Engineer: The target is cytochrome b-c1 complex subunit 6 from Musaceae: MADEEPVDPKQYLEETCKPKCVRPLRAYQACVERIKGDETGHKHCTGQYFDYWKCVDDCVALKLFVKLK

The starting antibody Fv, numbered sequentially along each chain, is: VH: QVQLKESGPGLVAPSQSLSITCTVSGFSLTGYALNWVRQPPEKGLEWLGMIFDFGEISYNSALKSRLSITKDNSKSQVFLKMNSLQTDDTARYYCAMISSSLTAAYWGQGTLVTVSA VL: NIMMTQSPSSLAVSAGEKVTMSCKSSQSLLGSFSKGNFLAWYQQKPGQSPKLLIYWGSTRASGVPDRFTGSGSGTDFTLTINSVQTEDLAVYYCHQLYDGATFGGGTKLEIK

Analyst: Every structure here, and every gain, loss or tie, is computed rather than measured.

Engineer: The first trial is heavy-chain Phe52Met, in CDR-H2. Would it be worth keeping?

Analyst: Yes, predicted binding improves, so it enters the working design. Methionine touches the target's Thr46 and Tyr49, as phenylalanine did. Nearby, heavy-chain Phe54 gains contact with target Trp53, and heavy-chain Asp53 now hydrogen-bonds to Tyr49 through backbone. A flexible side chain may let the loop settle better.

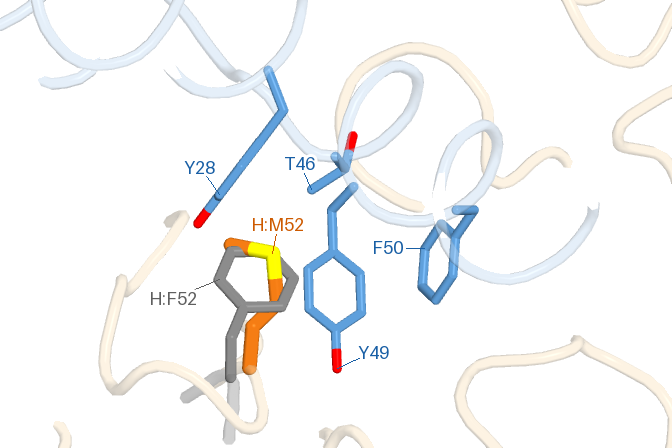
Heavy-chain Phe52Met near target Thr46 and Tyr49, with the old side chain gray, the new one orange and target residues blue. Each close-up shows one of several predicted models, with close polar atoms joined by dashes; the discussion ignores those that don't recur across predictions.

Engineer: Is the heavy-chain Glu56Asp variant, in the same loop, a stronger binder?

Analyst: No, it is predicted to bind about as well, so glutamate stays. The shorter acid keeps the hydrogen bond to target Tyr28 but no longer rests against that residue, apparently at little cost.

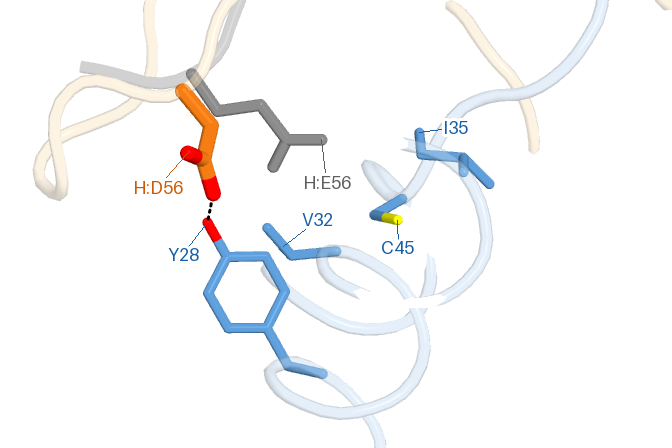
Heavy-chain Glu56Asp with target Tyr28 and Val32.

Engineer: Does light-chain Gly100Ile, in CDR-L3, hurt binding?

Analyst: Yes, it hurts in the model and is dropped. The backbone hydrogen bond to target Thr46 survives, and isoleucine adds contact with target His44. However, heavy-chain Trp47 and Ser58 lose His44, and heavy-chain Ser61 loses its packing against target His42. The added bulk seems to disturb the heavy chain's hold on this target loop.

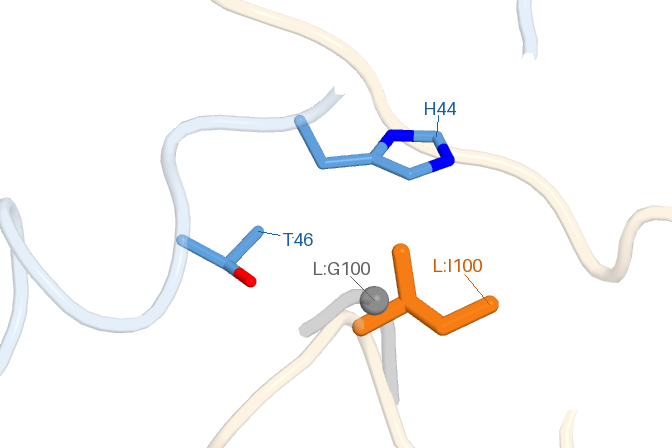
Light-chain Gly100Ile with target His44 and Thr46.

Engineer: Should heavy-chain Met52Tyr + heavy-chain Ser100Phe + light-chain Ser34Ala count as a downgrade?

Analyst: Yes, a large predicted downgrade, and it is discarded. Beforehand, Met52 touches target Thr46 and Tyr49, Ser100 in CDR-H3 hydrogen-bonds to Tyr49 and touches Trp53, and Ser34 in CDR-L1 hydrogen-bonds to Asp51. The variant cannot be placed reliably, so its contacts are unknown. Crowding by the rings and loss of the serine hydroxyls are plausible causes, but no single replacement can be blamed.

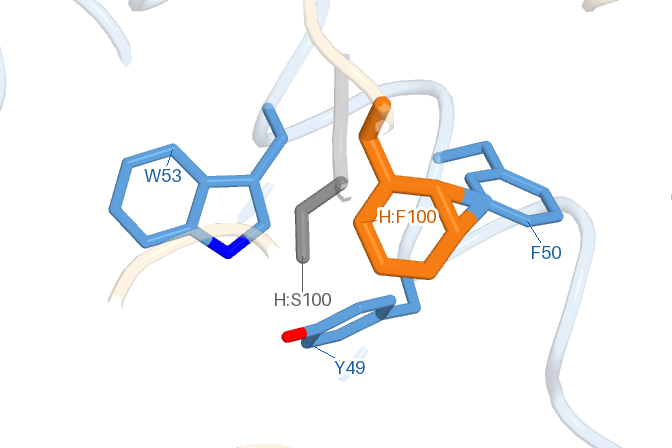
Heavy-chain Ser100Phe with target Tyr49, Phe50 and Trp53.

Engineer: Briefly: heavy-chain Ser100Thr and binding?

Analyst: No real effect is predicted, so serine stays. Threonine still lies against target Tyr49 and Trp53 but loses the hydrogen bond to Tyr49. New hydrogen bonds may compensate: heavy-chain Ser101 to target Asp57, and light-chain Asp99 to target His44 and Thr46.

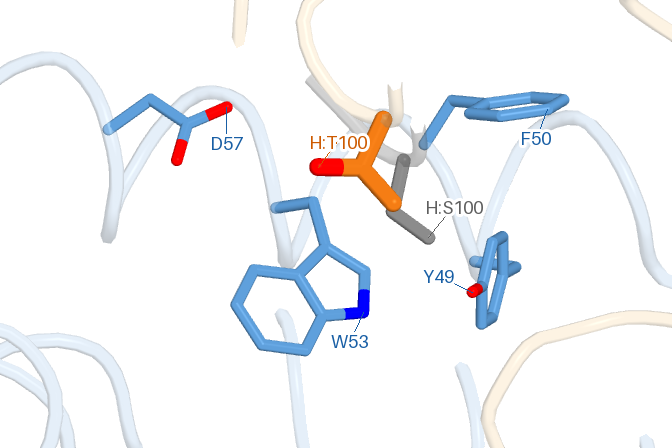
Heavy-chain Ser100Thr with target Tyr49, Trp53 and Asp57.

Engineer: If heavy-chain Tyr59Arg, in CDR-H2, were adopted, would it be worth keeping?

Analyst: Not especially; computed binding barely changes, and tyrosine remains. Either side chain only grazes target Gly41 and His44, which may be why the added charge matters so little. Heavy-chain Phe54 loses contact with target Trp53 without an evident penalty.

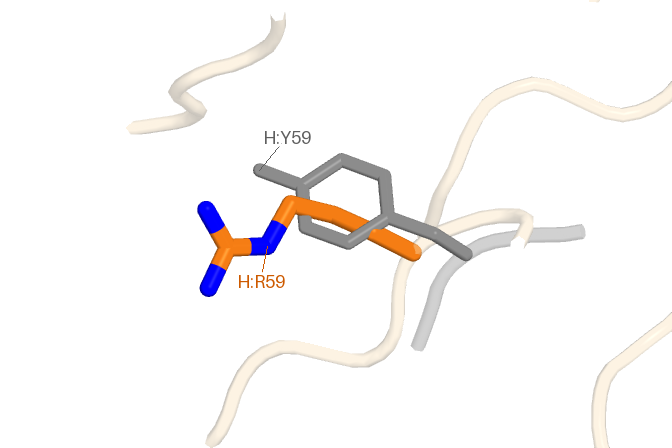
Heavy-chain Tyr59Arg, with no target residue close enough to be drawn.

Engineer: Is the heavy-chain Met52Leu variant a stronger binder?

Analyst: No, it is expected to bind about as well, and methionine stays. Leucine keeps contact with target Tyr49 but gives up Thr46, while heavy-chain Asp53 stops nestling against Tyr49. Either aliphatic side chain appears to suit this aromatic neighbor.

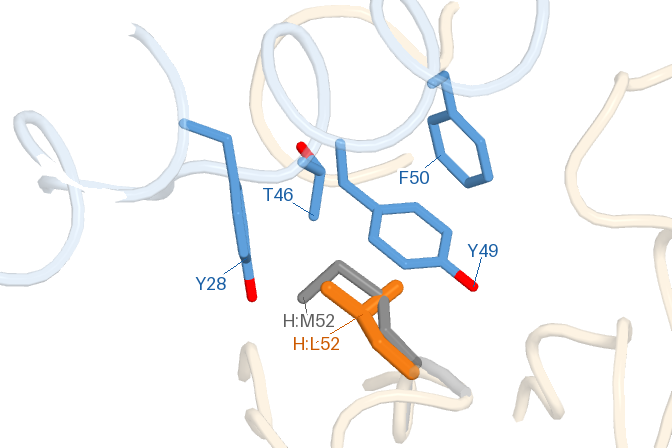
Heavy-chain Met52Leu with target Tyr28, Thr46 and Tyr49.

Engineer: Does light-chain Phe38Ile, in CDR-L1, hurt binding?

Analyst: No, it helps in the prediction and joins the working design. Phenylalanine touches target Gly47, Phe50 and Asp51, whereas isoleucine touches only Gly47. Meanwhile, light-chain Leu97 gains a backbone hydrogen bond to target Thr46. Removing the ring may let CDR-L3 sit better against the helix, outweighing the lost contact.

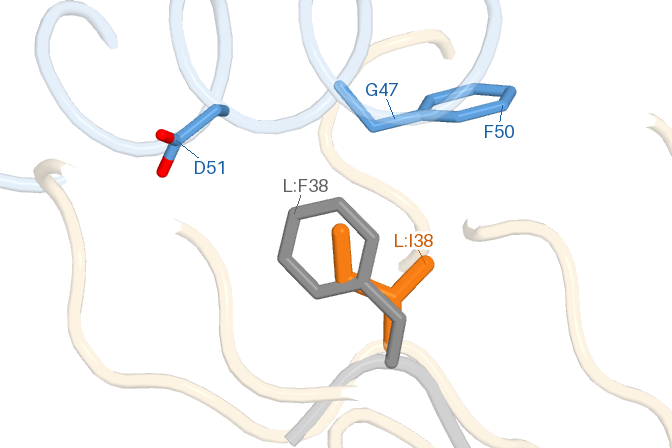
Light-chain Phe38Ile with target Gly47, Phe50 and Asp51.

Engineer: Should light-chain Gly100Gln be considered a downgrade from the working design?

Analyst: Yes, a modelled downgrade, so glycine stays. Glutamine keeps the backbone bond to target Thr46 and both touches and hydrogen-bonds to His44. Heavy-chain Ser61 loses target His42 and its packing against Gly41, hydrogen-bonding instead to His44 and the Gly41 backbone. Since polar glutamine and nonpolar isoleucine both fare worse, the likely problem is space.

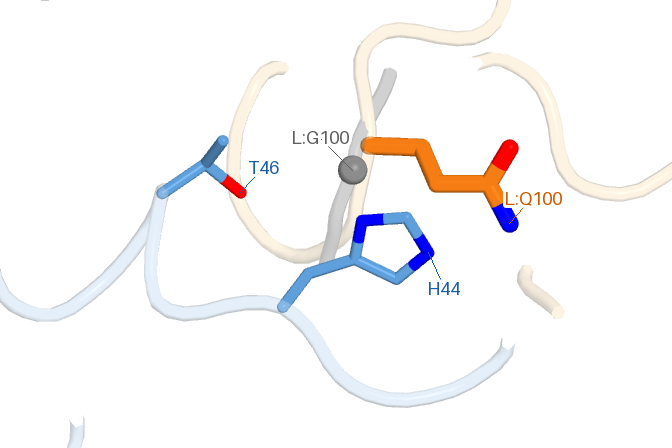
Light-chain Gly100Gln with target His44 and Thr46.

Engineer: Briefly: heavy-chain Tyr32Phe + heavy-chain Tyr59Phe + light-chain Ser34Glu and binding?

Analyst: They impair predicted binding and are not kept. Heavy-chain position 32, in CDR-H1, only brushes target Tyr49 before and after, and position 59 stays similarly peripheral. Light-chain Glu34 keeps the backbone bond to target Asp51 and the contact with Lys54, and adds Cys55, but loses serine's side-chain bond to Asp51 and approaches the negatively charged Asp58. Heavy-chain Glu56 also loses target Val32. Charge repulsion is a reasonable suspect, though this trial does not isolate it.

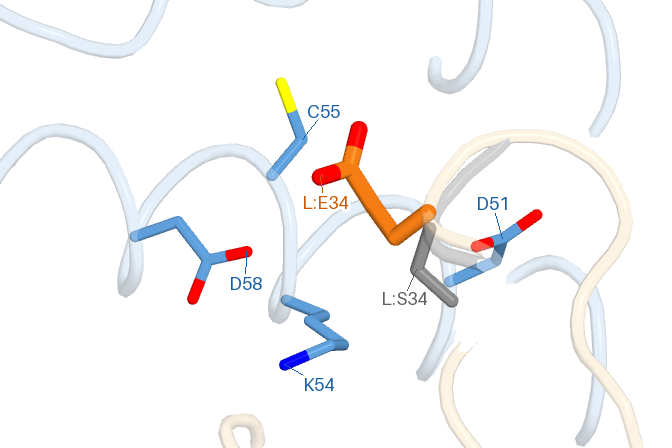
Light-chain Ser34Glu with target Asp51, Lys54 and Asp58.

Engineer: Would light-chain Phe33Ile + Tyr98Ile + Gly100Met be worth keeping?

Analyst: No, computed binding declines sharply. In CDR-L1, Phe33 spans target Arg23, Pro24, Ala27 and Asp51, while isoleucine retains only Pro24 and the backbone bond to Asp51. In CDR-L3, Ile98 preserves tyrosine's backbone bonds to Thr46 and Gly47, and Met100 keeps its own to Thr46 while pressing against His44. Heavy-chain Ala33 and Phe54 lose target Phe50 and Trp53, respectively. Losing the Phe33 ring and filling the glycine's space could both contribute.

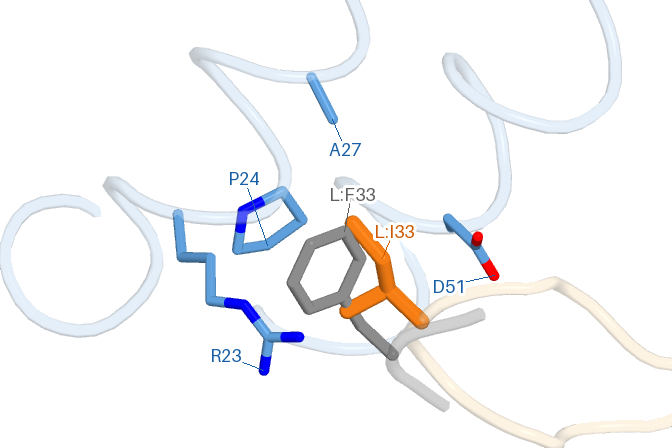
Light-chain Phe33Ile with target Arg23, Pro24, Ala27 and Asp51.

Engineer: Is the heavy-chain Leu102Phe + heavy-chain Thr103Ser + light-chain Phe33Trp variant a stronger binder?

Analyst: No, it is predicted to be weaker and is set aside. In CDR-H3, Phe102 meets target Phe50 as leucine did, and Ser103 loses threonine's faint contact with Asp57. Light-chain Trp33 keeps Pro24 and the backbone bond to Asp51 and reaches Cys55, but no longer lies against Arg23, Ala27 or Asp51. Contacts around Phe50 rearrange, and heavy-chain Ser100 loses its bond to Tyr49. The larger rings may fit poorly, but their effects cannot be separated.

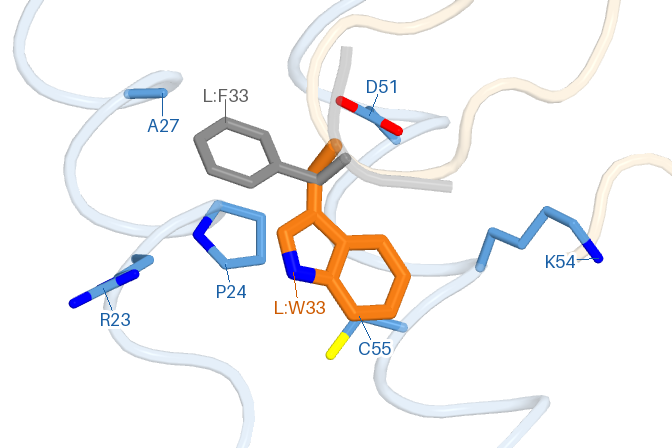
Light-chain Phe33Trp with target Arg23, Pro24, Ala27 and Cys55.

Engineer: Does light-chain Leu97Arg, in CDR-L3, hurt binding?

Analyst: Yes, the model says it does, so leucine stays. Both residues touch target Phe50 and make a backbone hydrogen bond to Thr46, so the contacts do not explain the loss. One possibility is the cost of placing a charge beside a hydrophobic patch.

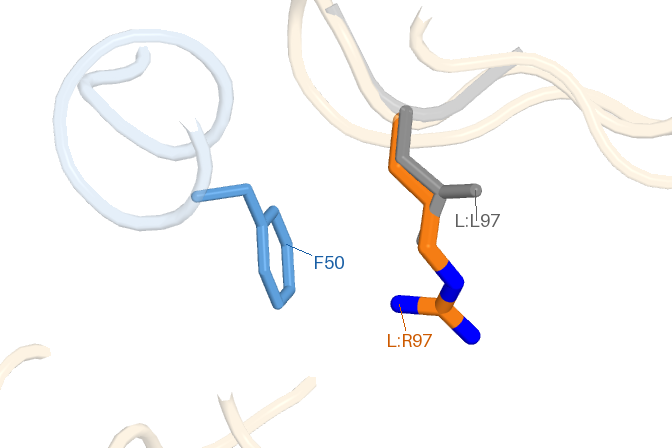
Light-chain Leu97Arg with target Phe50.

Engineer: Should heavy-chain Ala33Val + heavy-chain Met52Leu + light-chain Asp99Ser count as a downgrade?

Analyst: No, a predicted upgrade, and all three enter the working design. Val33, in CDR-H1, adds target Tyr49 to alanine's contact with Phe50. Leu52 keeps Tyr49 and trades Thr46 for Tyr28. In CDR-L3, Ser99 only skims His42, His44 and Thr46, as aspartate did. Light-chain Ile38 and Trp56 also gain contact with Phe50, suggesting a snugger fit around the target's aromatics. Met52Leu alone was neutral on an earlier design, but no single replacement can take the credit.

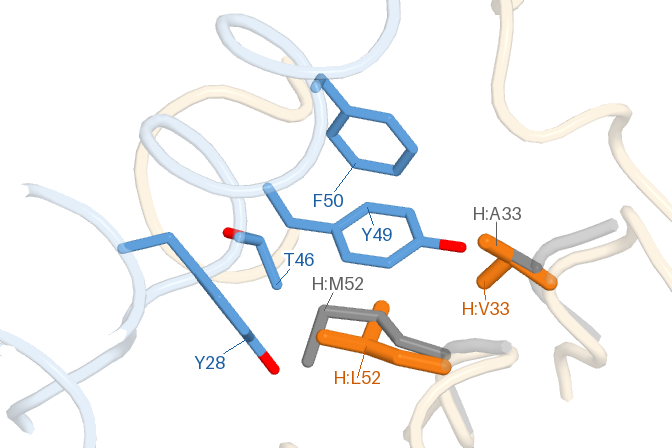
Heavy-chain Met52Leu and Ala33Val with target Tyr28, Tyr49 and Phe50.

Engineer: Briefly: light-chain Ser32Glu, in CDR-L1, and binding?

Analyst: Essentially no predicted effect, so serine stays. Both residues hydrogen-bond to target Asp51 through the backbone, which probably explains why the side chain matters little.

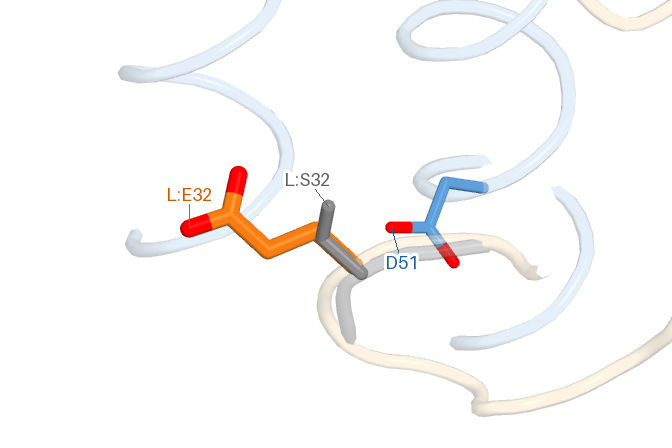
Light-chain Ser32Glu with target Asp51.

Engineer: Which design comes out best overall?

Analyst: The one carrying heavy-chain Ala33Val + Phe52Leu and light-chain Phe38Ile + Asp99Ser. It is predicted to bind far better than the start, with moderate confidence in the modelled interface.

Its sequence is: VH: QVQLKESGPGLVAPSQSLSITCTVSGFSLTGYVLNWVRQPPEKGLEWLGMILDFGEISYNSALKSRLSITKDNSKSQVFLKMNSLQTDDTARYYCAMISSSLTAAYWGQGTLVTVSA VL: NIMMTQSPSSLAVSAGEKVTMSCKSSQSLLGSFSKGNILAWYQQKPGQSPKLLIYWGSTRASGVPDRFTGSGSGTDFTLTINSVQTEDLAVYYCHQLYSGATFGGGTKLEIK

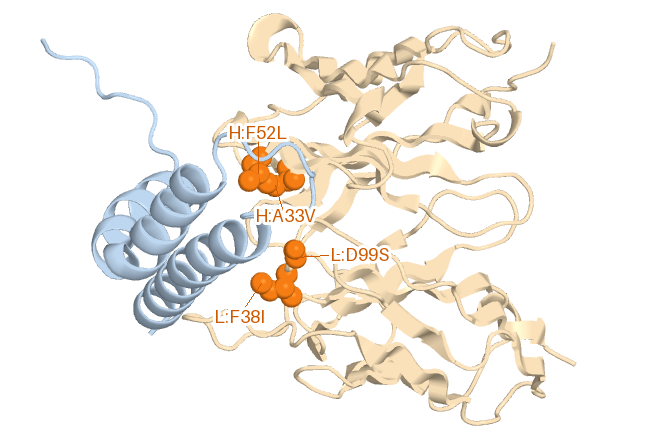
The final complex, with the target pale blue, the binder pale orange and side chains that differ from the start as orange spheres.

Engineer: What does this target want from a binder?

Analyst: The predictions favor moderately sized hydrophobic side chains around the target's helical Tyr49 and Phe50: heavy-chain Val33, Met50, Leu52 and Leu102, and light-chain Ile38 and Leu97. Rings appear useful where they span a broad patch, with heavy-chain Phe54 across target Tyr28, Tyr49, Tyr52 and Trp53, and light-chain Phe33 across Arg23, Pro24, Ala27 and Asp51.

Polar anchors complete the modelled interface. The backbone of light-chain residues 32 to 34 and the Ser34 hydroxyl hold target Asp51, while the CDR-L3 backbone holds Thr46 and Gly47. Heavy-chain position 100 accepts serine or threonine, and position 56 accepts either acid.

The predictions argue against bulk at light-chain Gly100 and arginine at light-chain Leu97, and prefer aliphatic residues to phenylalanine at heavy-chain 52 and light-chain 38. More tentatively, since these changes appear only in combinations, they favor keeping light-chain Phe33 and avoiding an acid at light-chain 34, near target Asp51 and Asp58.